Side chains along a shared strand: a minibinder for AF_1993

A glycine, with no side chain to cover its backbone, lay in the middle of the strand at the heart of this site. It belongs to our target, the uncharacterized protein AF_1993 from Archaeoglobus fulgidus.

Target sequence: NYYYEANYDKELVAYDEGVFNDRVHFTSELLGPGTYRIIAGGTGIVEDIEIIDRSGNVVAKHEDTTNLLYGSSNSFVVRVNYAPPNPGEEYEATIEIYRYVEK

Starting minibinder, 116 residues: SKVVIVIIIEADSLEEALRLLEEILRFALELARKLGIEIHFRIKIEDGTIEIEIFVEAEDPEVAREFAKKIEQLAREIADQMGVKVEIVIIVGEDPEEALELAERAYELARRLREE

This is the structural model for those sequences.
């Protein structure tokens, strides 16, 4: 959204893309405390975006968006799950994660 | 102990709603640090409405409730000063997904009653 971009700098902290024909997931490295924009894209289905704590527990699961604005007071990992739009169909999957920092 | 705080901000402009959001989040993060608790949050931004879902993880349920109470107090004070409407629902439970459903139902009911 515009307000966050106008008042905060965005730092790209994770990016990946690929072509697949099966279910795959992206798992980030451990991200520090802060506010992040998580954008999952491509031509496949984004099934969910999961937030995983330091101990490996899923503490949040978001099935209703592919552009998530999320933050934490502690470290966490992002996992995004993708599926082909039809069984065996080739698709693209992308993930961008930005951290917001104060200007 | 798990507490979910759902704060819904309705303002005349998105800019006013975002200023209130920023104040609430700054205070929440500072308070969490002071209380030694972990929080995470999700922000949903739609036309005229910002929803903040704050998830509190605390071993002591009294600490989680103190956090929620202070956040509610701050949010209402600043919203009143700014002339901005807020709805705040605080739910204590083991299941955050169920807590969010209850918060959404409570918000919708409150909104319908005010429109009458």
């Amino acid at each position: 959204n515009y307000y966050y971009e106008a008042n905060y700098d965005k730092e790209l902290v994770a990016y990946d893309e690929g072509v697949f024909n099966d279910r795959v997931h992206f798992t980030s490295e451990l991200l520090g405390p802060g506010t992040y924009r998580i954008i999952a894209g491509g031509t496949g289905i984004v099934e969910d975006i999961e937030i995983i704590d330091r101990s490996g527990n899923v503490v949040a699961k978001h099935e209703d968006t592919t552009n998530l604005l999320y933050g934490s007071s502690n470290s966490f990992v992002v996992r995004v799950n993708y599926a082909p739009p039809n069984p065996g169909e080739e698709y693209e999957a992308t993930i961008e994660i930005y951290r917001y920092v104060e200007k | 102990s798990k507490v979910v705080i759902v704060i819904i901000i309705e303002a005349d402009s998105l800019e006013e709603a975002l200023r209130l959001l920023e104040e609430i989040l700054r205070f929440a993060l500072e308070l969490a640090r002071k209380l030694g608790i972990e929080i995470h949050f999700r922000i949903k931004i739609e036309d005229g409405t910002i929803e903040i879902e704050i998830f509190v993880e605390a071993e002591d349920p009294e600490v989680a409730r103190e956090f929620a109470k202070k956040i509610e107090q701050l949010a209402r004070e600043i919203a009143d000063q700014m002339g901005v409407k807020v709805e705040i629902v605080i739910i204590v439970g083991e299941d955050p997904e169920e807590a969010l459903e209850l918060a959404e139902r409570a918000y919708e009911l409150a909104r319908r009653l005010r429109e009458e």

Every structure and binding effect here was inferred by computation, and none was observed experimentally.

At the start, the binder's second strand paired with the target, backbone to backbone: binder Ile39, Phe41 and Ile43 met target Ser73, Gly71 and Leu69, respectively. The binder's first helix reached target Tyr3, Tyr8 and Ser73. Each design changed one binder residue in the best sequence so far, which I'll call the template.

With H40G introduced, the binder's predicted affinity for the target fell. His40, on the pairing strand, had hydrogen-bonded to target Tyr70 and rested against it and Ser72, whereas glycine only grazed that stretch. Losing the ring probably mattered, and glycine's flexibility may also have loosened the strand.

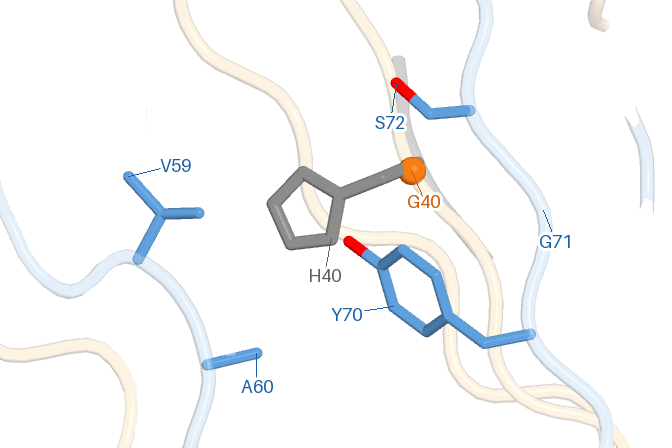
H40G beside target Tyr70, Gly71 and Ser72, with the old side chain in gray, the new residue in orange and target residues in blue. Throughout, dashed lines are the polar contacts of just the one model drawn; only those that persist from model to model count as bonds in the text.

Here's what I39L did to this binder: it left predicted affinity about unchanged. Position 39 held target Ser73 through backbone hydrogen bonds, which leucine made too. The starting sequence remained the template.

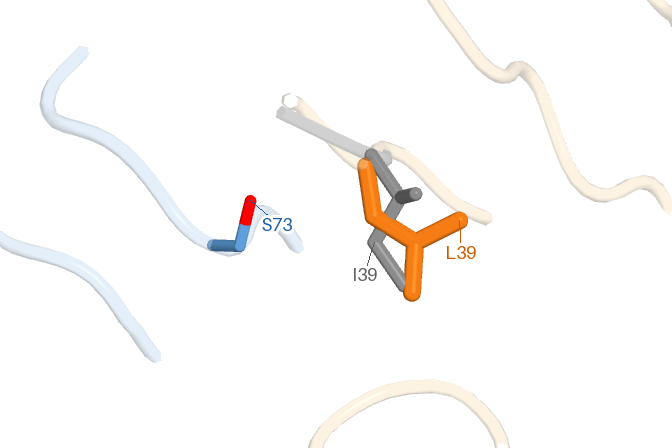
I39L next to target Ser73.

When binding was assessed for H40R, the design was predicted to bind more strongly than the template. Arginine kept the hydrogen bond and packing with target Tyr70, and exchanged contact with Ser72 for Val59 on another target strand. Its longer reach plausibly suited this surface. H40R was carried forward.

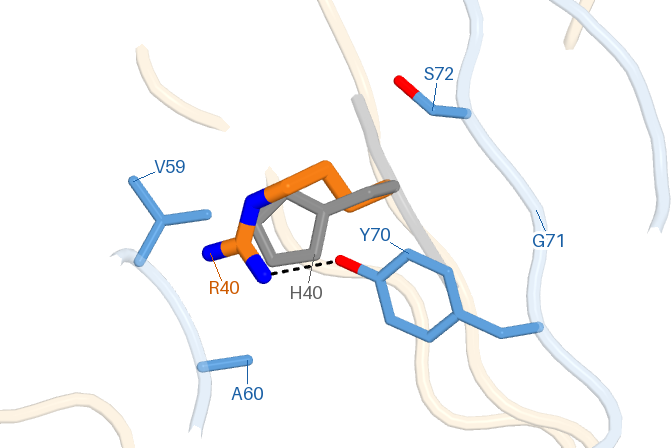
H40R with target Val59, Tyr70 and Ser72.

With I43F introduced, computed affinity fell sharply. Binder Ile43 had both paired with the backbone of target Leu69 and nestled against that residue. With phenylalanine, the binder could not be placed reliably, so there were no new contacts to inspect. Perhaps the ring was too bulky to let the strands meet.

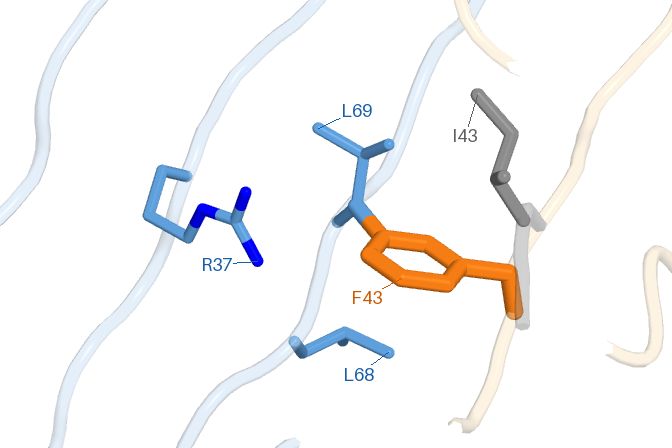
I43F near target Arg37, Leu68 and Leu69.

Here's what R40K did: it greatly lowered predicted affinity. Where binder Arg40 had engaged target Val59 and Tyr70, lysine left no trustworthy model of the complex. Positive charge alone was apparently insufficient, since lysine keeps the charge but lacks arginine's flat, hydrogen-bonding guanidinium group.

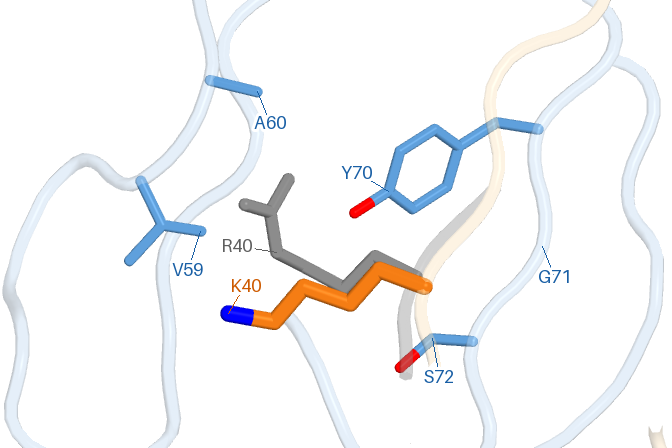
R40K alongside target Val59 and Tyr70.

The R40E design was expected to bind far less strongly than the template. Shorter, negatively charged glutamate likewise gave no dependable arrangement. Target Tyr70 may prefer a flat, nitrogen-bearing neighbour such as histidine or arginine, though the contacts did not explain why glycine preserved a modelled complex when lysine and glutamate did not.

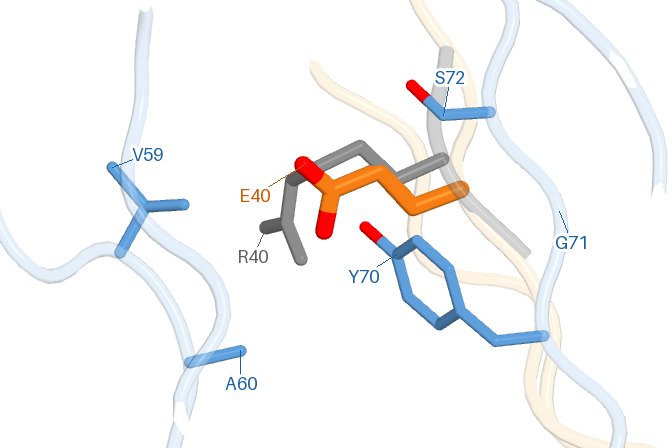
R40E facing target Val59 and Tyr70.

With F41I in place, predicted affinity dropped steeply. Binder Phe41 had lain against target Thr35 and Gly71, and with isoleucine the docking became uncertain. A glycine in a sheet leaves room for an aromatic ring from the neighbouring strand, and a short, branched side chain probably could not cover that space.

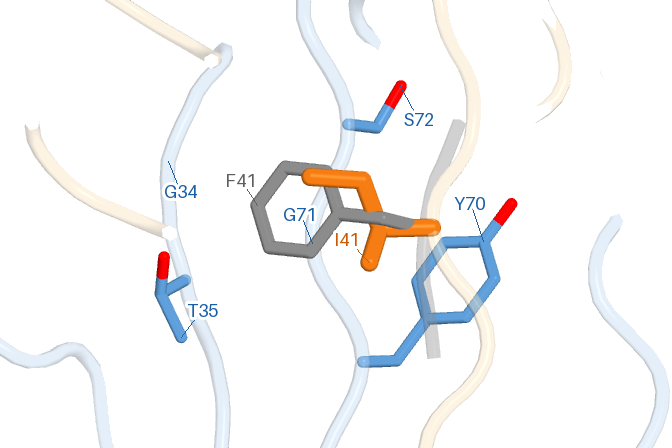
F41I opposite target Gly34, Thr35 and Gly71.

Here's what E38D did: it raised predicted affinity slightly. In the binder loop leading into the pairing strand, aspartate touched and hydrogen-bonded to target Asn74, just as glutamate had. Farther away, binder Leu14 and Ile45 picked up target Tyr3 and Asn1, respectively. The local contacts did not explain the small gain, but E38D joined H40R in the template.

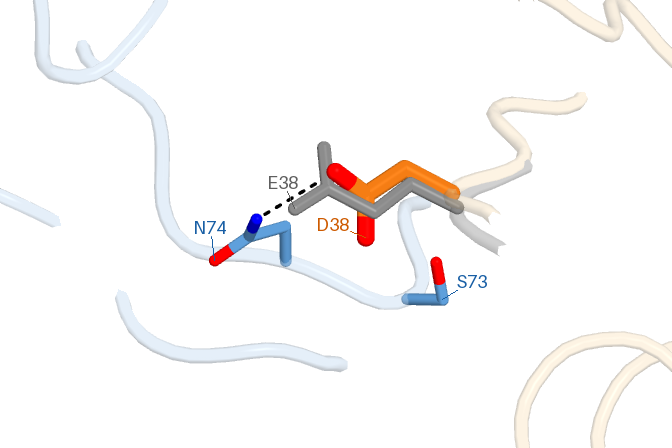
E38D beside target Ser73 and Asn74.

Assessed for binding, the E22K design was predicted to hold the target about as strongly as the template. Glu22, on the binder's first helix, only brushed target Tyr8 in this template. Lysine leaned on that ring and formed a salt bridge with target Glu102. Exposed salt bridges often barely repay the cost of displacing water, which may have applied here. The edit was not kept.

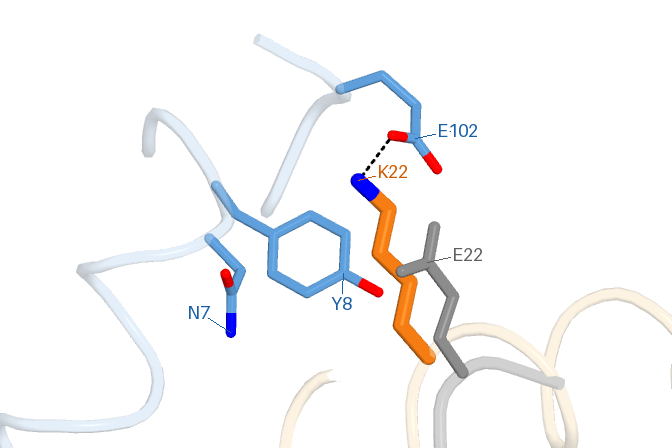
E22K with target Asn7, Tyr8 and Glu102.

With F41V introduced, computed affinity fell a long way. The binder's ring over target Thr35 and Gly71 was gone, and no convincing complex emerged. Valine favors strands, so this suggested that suiting the backbone could not make up for leaving that space empty.

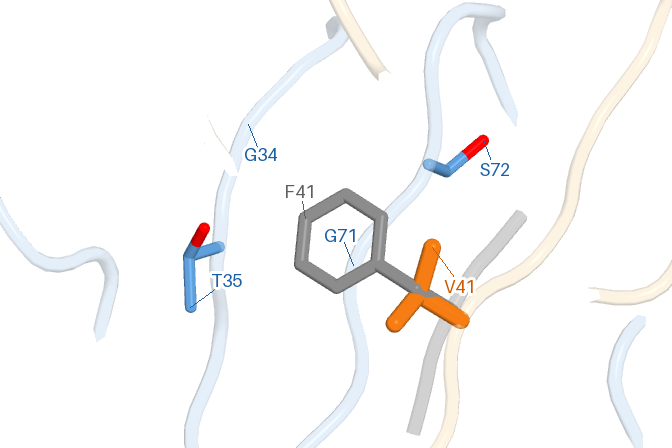
F41V across from target Thr35 and Gly71.

Here's what F41Y did to the binder: it raised predicted affinity. Tyrosine preserved the backbone pairing with target Gly71 and the packing against Thr35 and Gly71, while adding a hydrogen bond to Thr35 and contact with Ser72. Binder Arg42 also settled against target His62. The ring presumably still covered the glycine, now with a hydroxyl suited to the polar rim. F41Y entered the template.

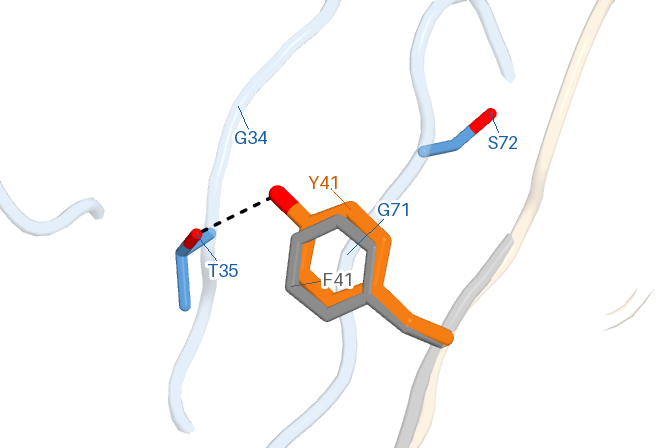
F41Y among target Thr35, Gly71 and Ser72.

For Y41Q, modelled binding was far weaker than the template's. Glutamine can form hydrogen bonds, yet once it replaced the tyrosine lying on target Thr35, Gly71 and Ser72, the binder had no well-defined placement. Together with isoleucine and valine, it pointed to the aromatic ring as the main requirement.

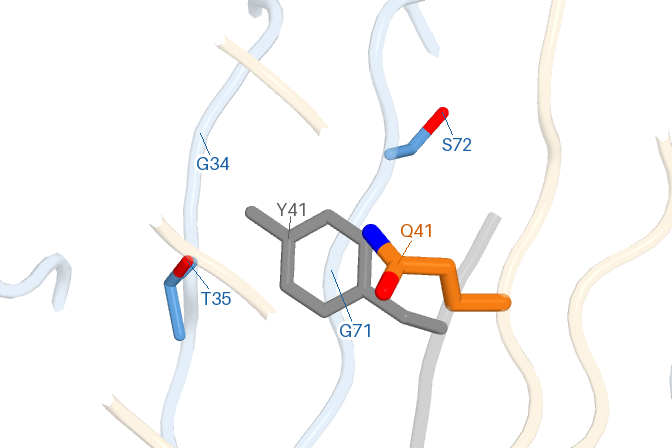
Y41Q near target Thr35, Gly71 and Ser72.

With I45S introduced, expected affinity declined. Ile45, farther along the binder strand, had rested on Tyr4 of a target helix, while serine found no lasting partner. Binder Leu14 and Leu18 also lost target Tyr3, and binder Leu29 lost target Ser73. A small polar residue probably weakened the hydrophobic cluster around those tyrosines, and isoleucine stayed.

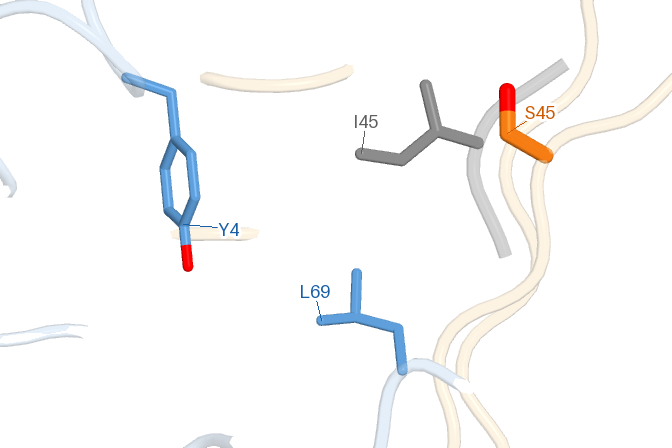
I45S with target Tyr4 and Leu69.

Here's what I39T did: it lowered predicted affinity. Threonine retained the backbone bonds to target Ser73 and added a hydrogen bond to Ser72. Elsewhere, the binder's first helix gained contacts with target Asn1 and Tyr2, while binder Leu14 lost target Tyr3 and binder Arg42 lost its packing against target His62. Since leucine had been tolerated, hydrophobic bulk here may have steadied the binder itself, although the contacts left the cause open.

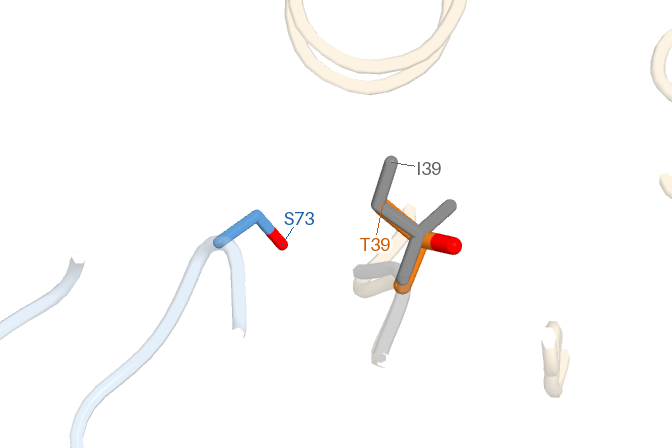
I39T beside target Ser73.

The best design overall was H40R+E38D+F41Y. Its interface was modelled with confidence, and it was predicted to bind far more strongly than the start.

Final sequence: SKVVIVIIIEADSLEEALRLLEEILRFALELARKLGIDIRYRIKIEDGTIEIEIFVEAEDPEVAREFAKKIEQLAREIADQMGVKVEIVIIVGEDPEEALELAERAYELARRLREE

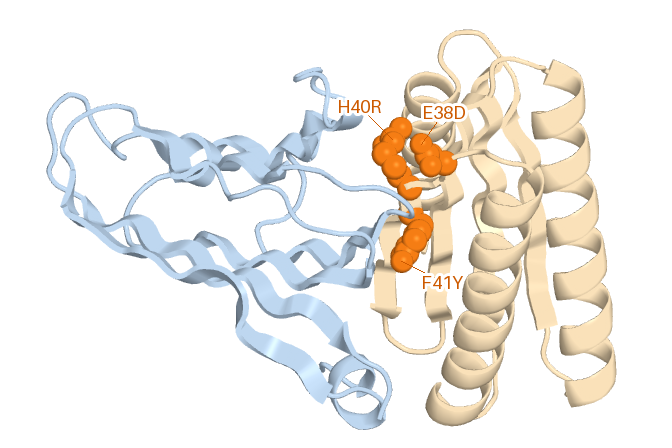
The whole final complex, with the target in pale blue, the binder in pale orange and the side chains of H40R+E38D+F41Y as orange spheres.

So what did this target want from a binder? The predictions favored a strand pairing with target Ser73, Gly71 and Leu69 through binder positions 39, 41 and 43. They favored an aromatic ring at 41, preferably tyrosine to reach target Thr35, and arginine at 40 against target Val59 and Tyr70. Isoleucine suited 43 and 45, isoleucine or leucine suited 39, and aspartate had a slight edge at 38. Binder Arg42, bridging to target Asp64, and the helix leucines on target Tyr3 and Tyr4 also lined the interface, but were never varied.

Reversing the charge at binder position 22 made little predicted difference. The changes to avoid, on these predictions, were glycine, lysine or glutamate at 40, losing the ring at 41, phenylalanine at 43, and small polar side chains at 39 or 45.